# Sequence changes in an antibody Fv modelled against a Rieske domain-containing protein

The target was a Rieske domain-containing protein from Flavobacteriaceae.

Target sequence: MKPYLYLFISLAFMACSKNSVDENCNFIPNIGVNESFNLVFEPFSRLSIGTSIYVPNYGYRGIFITNTGSGYVAFEATDPNHIPSPCSKLTLSGNNAICGCEDANTYNLFTGLPVNNSELRCRLKEYRAEKTGNTLRVYN

Starting Fv, with heavy (HC) and light (LC) chains each numbered sequentially: VH: EVQLQESGPSLVKPSQTLSLTCSVTGDSITKGRWSWIRKFPGNKLEYMGYISARGKTYYHPSLKSRISITRDTSKNQHYLQLSSVTTEDTATYYCANDIPKYWGEGTLVTVSA VL: DIVLTQSPATLSVTPGDSVSLSCRASQSVSMGLHWYQQKSHESPRLLIKYATTLESGIPSRFSGSGSGTDFTLSINSVETEDFGMYFCQQDFDDPLTFGGGTKLEIK

Co-folded model of the target and the binder:
């Protein structure tokens, strides 16, 4: 009973992003994502515990997927803290995503939270990620 | 509602610096993205650059050696400076906000001897 | 640079006609394409953002479609206030670029 309530609260928090959404955080276009990835094949076979990968061509500028050990999290590869522009593509650096703009906004890919500037109000745009067998479904 | 108004000289001599002011009302220039765009004779639009909410600037590469976008947050104004102008810089200059979504009325600047 | 090629350069129509304006990008811009209208003696007006999203306050007769390299602005039943210039613009890659425009004029 307690694990289900706990999971439900976590899912509601992740699904809505209501608790952390600022009106300024809704710059990124809402492109539909509904993909199923096979964890046996490259590049998804590289998702060992504590590992992040970049998957191009989904969402606006691609997605990051991280195996947290307790599940998977998926984030949009566009910096949410300013209007999308060519420099605002996030690039993978270990378990961080780094904005290509001069501010170099940096985000933790386990949590989606900023790590290098306490003034940043927006977390990464999140996609749902659910594992069933060898399939990881990433969707919004 | 956000409103933008350009001001500055309508005539500039070659080799001088073009200086324009964008006065903003209805929102703070510390929010969003504040751009300069120009429209040449013949309906060609050029995105010149912007200043971000945090004061960082981004310039079109062809203008990078000549352009400066700055701001004064206490006056809620941002500024365009374009150095070493030629007759090819004759255009209508717009300031804008967002994508851009909100545009000023535009000001025609003629570069002529 | 990403070149946006708009066609036709001029489109002459009668009010009530339905029209489509084309914008083709020299390489993929994903959904990072926007449409503007500019009437004589006016500033540009954002119509469509991110290829398909109608901007608030824009009449529903305007719509956008496409992604990647091929984009279309459609006007269903053109009204007299719709005549003017139409521009596409991309902000997906540097430098940010505009198309050359399509003039929509009365036949």

All structures and outcomes were computed rather than measured, with the effect of each change inferred from the predicted interface.

## 1. LC Ser30→Thr

LC Ser30→Thr was predicted to be strongly deleterious, and the starting design remained the incumbent. The serine, in CDR-L1, had only grazed target Tyr60, and the mutant could not be placed reliably on the target. Threonine keeps the hydroxyl but adds a branching methyl group, which may have crowded the site. So faint a contact did not explain so large an effect.

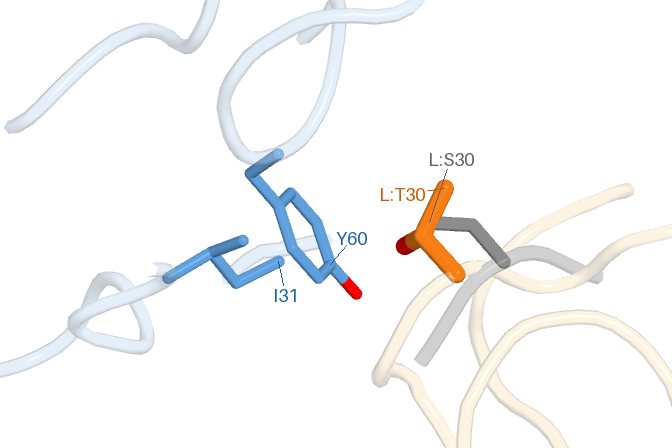
LC Ser30→Thr beside target Ile31 and Tyr60, with the old side chain in gray, the new one in orange and target residues in blue. These views use one predicted model apiece and draw its polar contacts as dashes; a bond that most other predictions lack is treated as absent in the text.

## 2. LC Phe92→Lys

The LC Phe92→Lys mutant ranked far worse and was discarded. In CDR-L3, the phenylalanine had rested against target Tyr60 and Arg61, with its backbone hydrogen-bonded to the arginine. No dependable pose emerged with lysine. Removing the aromatic surface and placing a positive charge near target Arg61 were both plausible causes.

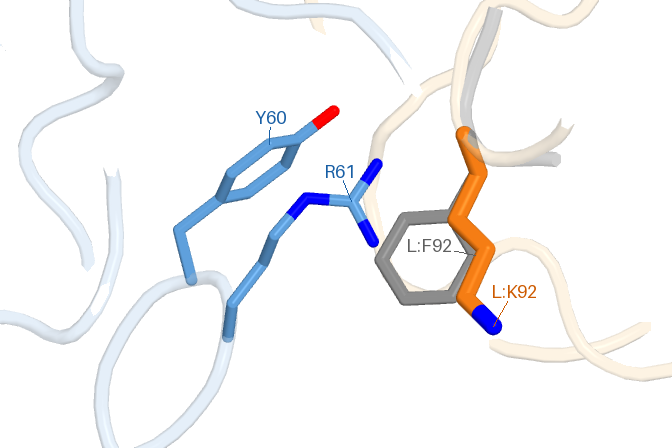
LC Phe92→Lys, overlaid on the earlier design's pose, with target Tyr60 and Arg61.

## 3. HC Arg33→Phe

HC Arg33→Phe was predicted to be severely damaging and was not kept. The CDR-H1 arginine had lain against target Ile83, whereas the mutant's position on the target was uncertain. Although isoleucine is hydrophobic, a rigid ring was apparently a poor substitute for a flexible chain with a charged tip.

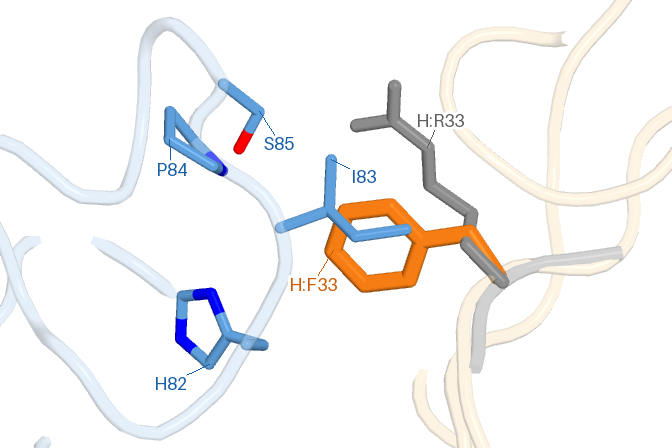
HC Arg33→Phe, superposed on the earlier design's pose, with target His82, Ile83, Pro84 and Ser85.

## 4. HC Tyr58→Leu + LC Tyr50→Val + LC Phe92→Trp

The combination HC Tyr58→Leu + LC Tyr50→Val + LC Phe92→Trp ranked far below the incumbent and was dropped. HC Tyr58 in CDR-H2 had made no consistent target contact, LC Tyr50 in CDR-L2 had leaned on target Pro29, and LC Phe92 had covered target Tyr60 and Arg61. The mutant yielded no trustworthy pose. Valine may have been too short to reach the proline, or tryptophan too bulky for its site, but no single change could be blamed.

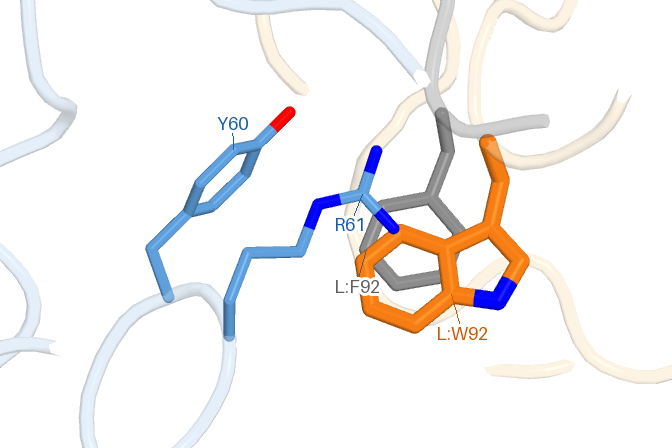
LC Phe92→Trp with target Tyr60 and Arg61.

## 5. LC Asp94→Asn

For LC Asp94→Asn, the predicted effect was strongly deleterious, so the aspartate stayed. This CDR-L3 residue had sat against target Pro86, and the mutant had no well-defined placement. Asparagine is almost the same size but uncharged. Packing against a proline requires no charge, so the contacts left the result unexplained.

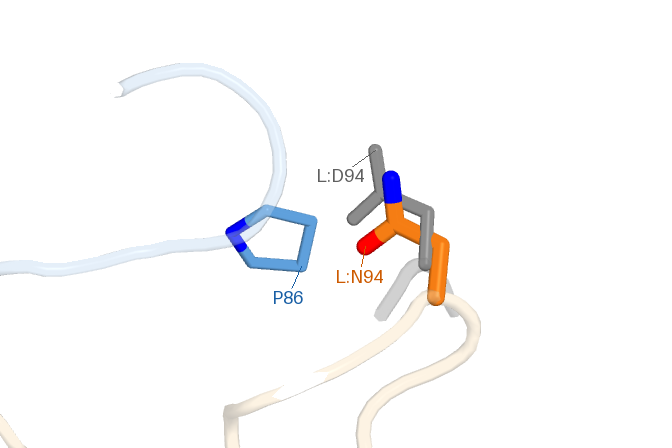
LC Asp94→Asn next to target Pro86.

## 6. LC Asp91→Asn

LC Asp91→Asn was predicted to be beneficial, and the mutant became the incumbent. The CDR-L3 aspartate had only skimmed target Tyr60, Arg61, Pro84, Ser85 and Pro86, whereas asparagine formed a hydrogen bond to the backbone of target Pro84. A proline backbone offers a carbonyl acceptor but no NH. An amide can donate to that carbonyl and a charged carboxylate cannot, which probably favored the change.

Other hydrogen bonds appeared as well, from LC Ser30 to the backbone of target Tyr60 and from LC Tyr50 to that of target Pro84. The light chain seemed to have settled more closely onto the target.

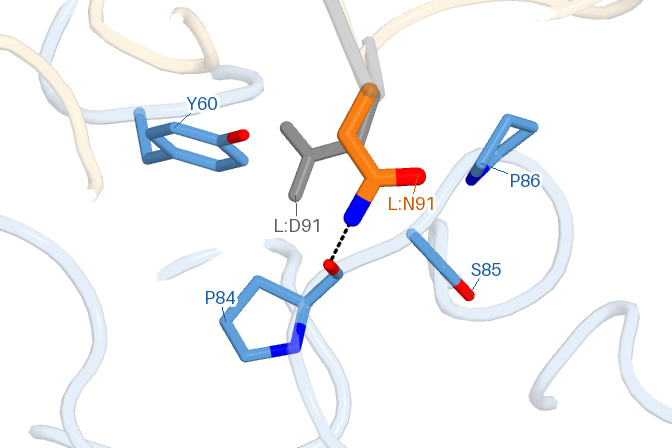
LC Asp91→Asn among target Tyr60, Pro84, Ser85 and Pro86.

## 7. HC Arg54→Lys

With HC Arg54→Lys, the design ranked better, and the change was carried forward. The CDR-H2 arginine had formed a salt bridge with target Asp103 in the starting design, but merely lay against it in the incumbent. Lysine rested on target Glu102 instead, and LC Met31 gained contact with target Tyr60. The slimmer side chain preserved a positive charge beside the acidic pair and may have allowed a better overall fit.

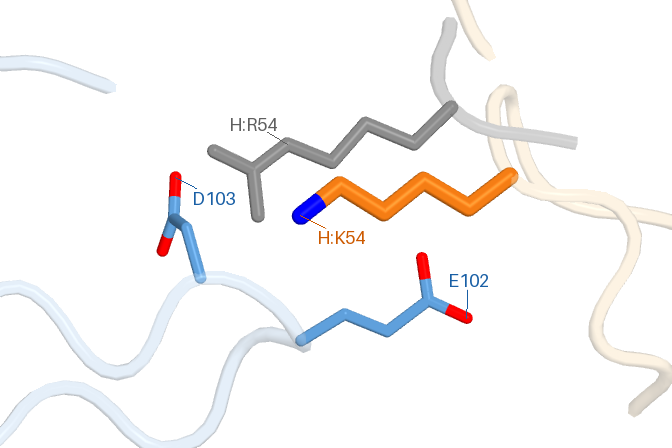
HC Arg54→Lys near target Glu102 and Asp103.

## 8. HC Ala53→Gly

HC Ala53→Gly was predicted to be neutral and was not adopted. Neither residue at this CDR-H2 position made a consistent contact with the target, so removing the methyl group appeared to cost the interface nothing.

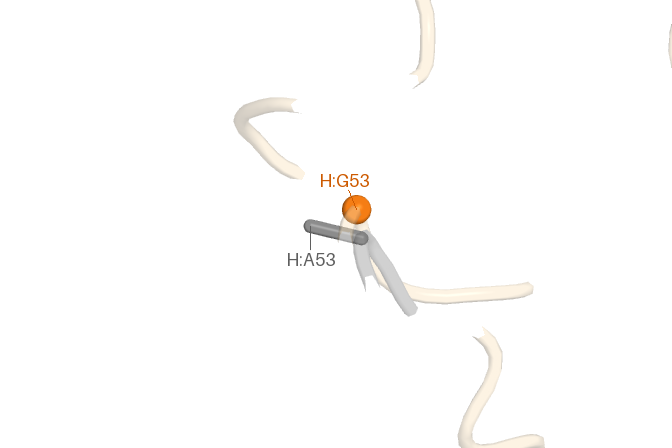
HC Ala53→Gly, with no target residue near enough to be drawn.

## 9. HC Ser52→Gly

HC Ser52→Gly was predicted to be advantageous and gave a new incumbent. The CDR-H2 serine had been hydrogen-bonded to target Glu102, which glycine scarcely touched. In exchange, the backbones of HC Ala53, HC Gly55 and HC Lys56 formed hydrogen bonds to that glutamate. Backbone NH groups in a turn can cradle a carboxylate, and removing the serine side chain probably gave the space or flexibility for this arrangement.

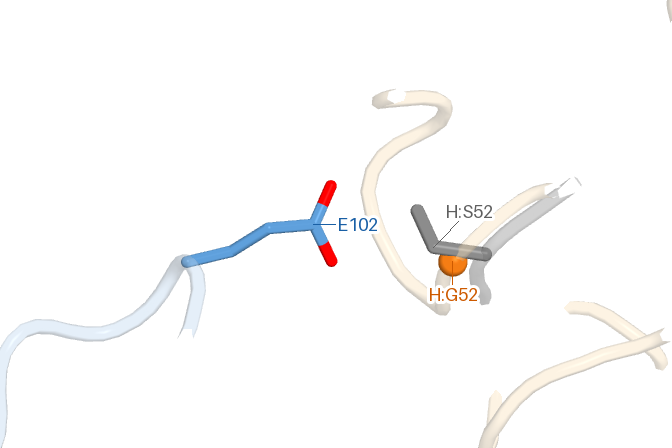
HC Ser52→Gly with target Glu102.

## 10. LC Asp93→Gly

The LC Asp93→Gly mutant ranked worse and was set aside. The CDR-L3 aspartate had formed a salt bridge with target Arg61, while glycine only brushed target Pro86. The hydrogen bond from LC Ser30 to the backbone of target Tyr60 also disappeared. New packing between LC Asn91 and target Ser85 apparently did not compensate for the lost charge pair and a possibly looser loop.

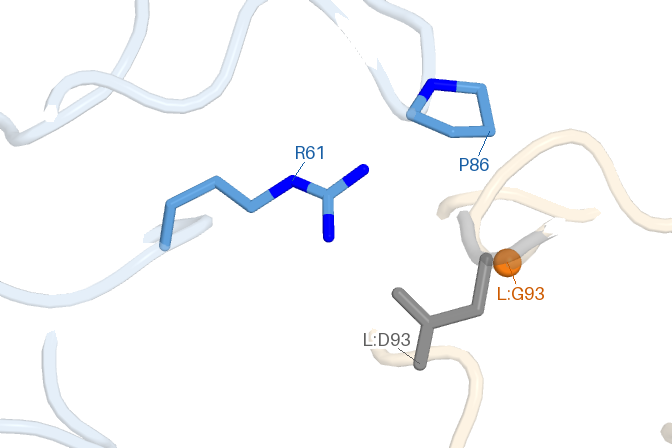
LC Asp93→Gly with target Arg61 and Pro86.

## 11. HC Ala53→Gly

Retested alongside HC Gly52, HC Ala53→Gly ranked level with the incumbent, and alanine was retained. This position now hydrogen-bonded to target Glu102, but through its backbone, and glycine preserved that bond. The methyl group again seemed dispensable.

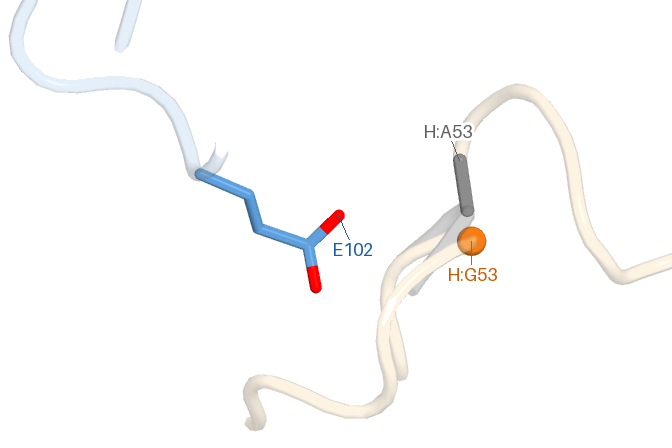
HC Ala53→Gly beside target Glu102.

## 12. HC Arg33→Lys

HC Arg33→Lys was predicted to be tolerated, with no clear gain, and the incumbent stood. The arginine had by then made only glancing contact with target Ser85 and Pro86. Lysine formed a hydrogen bond to target Ser85 without improving the ranking. Together with mutant 3, made in an earlier background, this suggested that a flexible, positively charged side chain suited the position.

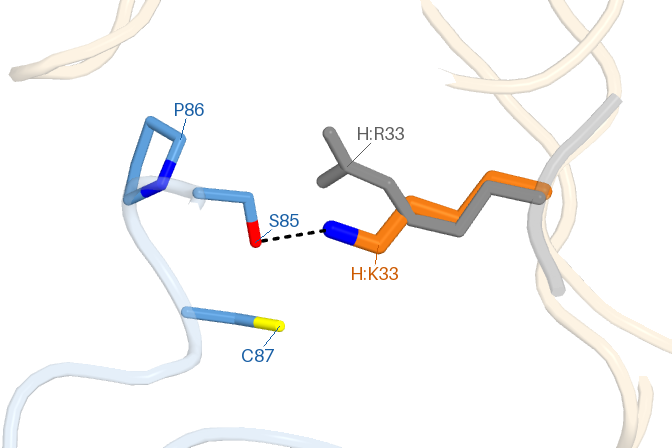
HC Arg33→Lys near target Ser85, Pro86 and Cys87.

## 13. HC Asp98→Glu + HC Ile99→Leu + HC Lys101→Glu

Together, HC Asp98→Glu + HC Ile99→Leu + HC Lys101→Glu ranked better, and all were carried forward. Within CDR-H3, HC Asp98 had hardly reached target Ile83, whereas the longer glutamate packed against it. HC Ile99 had contacted the same target residue, but leucine did not do so consistently. HC position 101 had no persistent target contact before or after its charge was reversed.

The contact with target Ile83 thus passed from one loop position to its neighbor. The extra methylene of HC Glu98 may have helped, but no mutant separated the contributions of these changes.

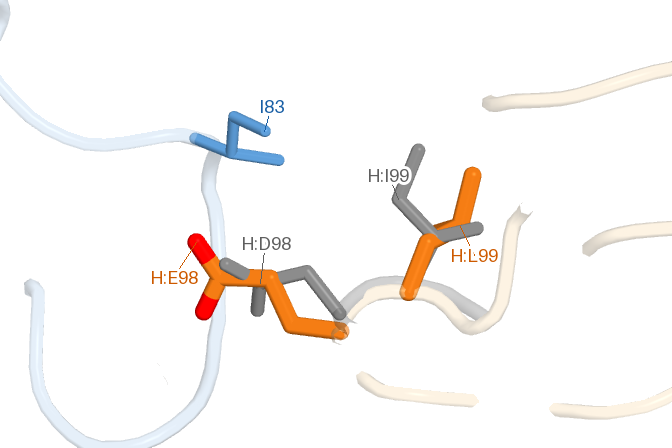
HC Asp98→Glu + HC Ile99→Leu with target Ile83.

## 14. LC Met31→Leu

LC Met31→Leu was predicted to be deleterious, and methionine was kept. Both side chains at this CDR-L1 position lay against target Pro29, Ile31 and Tyr60, so the contacts did not account for the difference. Unbranched, flexible methionine may have followed this surface more closely than leucine could.

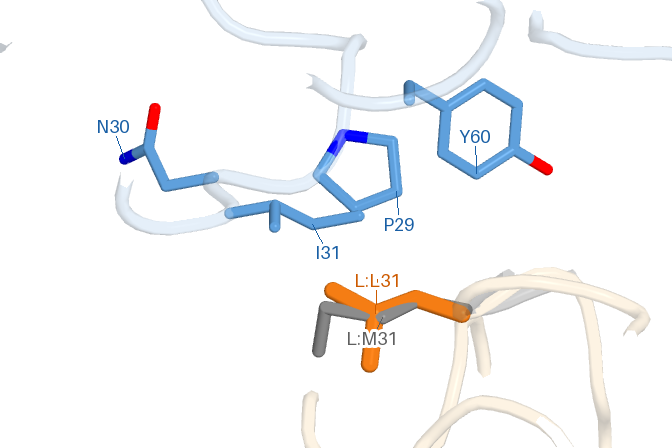
LC Met31→Leu among target Pro29, Asn30, Ile31 and Tyr60.

## Best design and target preferences

Mutant 13 was the best design overall. It ranked far above the starting Fv and had a confidently predicted interface. Its accumulated changes were HC Ser52→Gly + HC Arg54→Lys + HC Asp98→Glu + HC Ile99→Leu + HC Lys101→Glu + LC Asp91→Asn.

Final sequence: VH: EVQLQESGPSLVKPSQTLSLTCSVTGDSITKGRWSWIRKFPGNKLEYMGYIGAKGKTYYHPSLKSRISITRDTSKNQHYLQLSSVTTEDTATYYCANELPEYWGEGTLVTVSA VL: DIVLTQSPATLSVTPGDSVSLSCRASQSVSMGLHWYQQKSHESPRLLIKYATTLESGIPSRFSGSGSGTDFTLSINSVETEDFGMYFCQQNFDDPLTFGGGTKLEIK

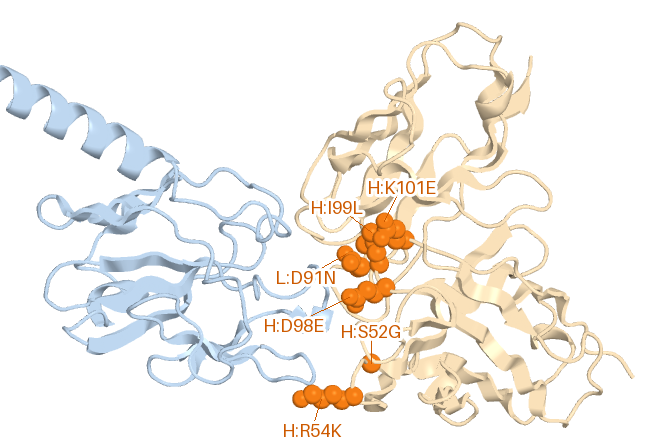
The whole final complex, with the target in pale blue, the binder in pale orange and side chains that differ from the start as orange spheres.

The predictions favored hydrogen-bond donors facing the target's exposed backbone. LC Asn91 and LC Tyr50 filled this role at target Pro84, and LC Ser30 did so at target Tyr60. At target Glu102, they favored the backbone of HC residues 53–56, with glycine at HC 52 and lysine at HC 54. Either alanine or glycine served at HC 53.

Around these bonds, the preferred packing came from flexible LC Met31 on target Pro29, Ile31 and Tyr60, and aromatic LC Phe92 on target Tyr60 and Arg61. Acidic LC Asp93 suited target Arg61, and arginine or lysine at HC 33 suited target Ser85. LC Asp94 and LC Leu96 covered target Pro86, while HC Glu98, tested only in combination, covered target Ile83.

The predictions argued against lysine at LC 92, phenylalanine at HC 33 and glycine at LC 93. They also disfavored seemingly conservative changes, namely threonine at LC 30, leucine at LC 31 and asparagine at LC 94. Replacing aspartate with asparagine was favored at LC 91, where a target carbonyl was positioned to accept the new hydrogen bond.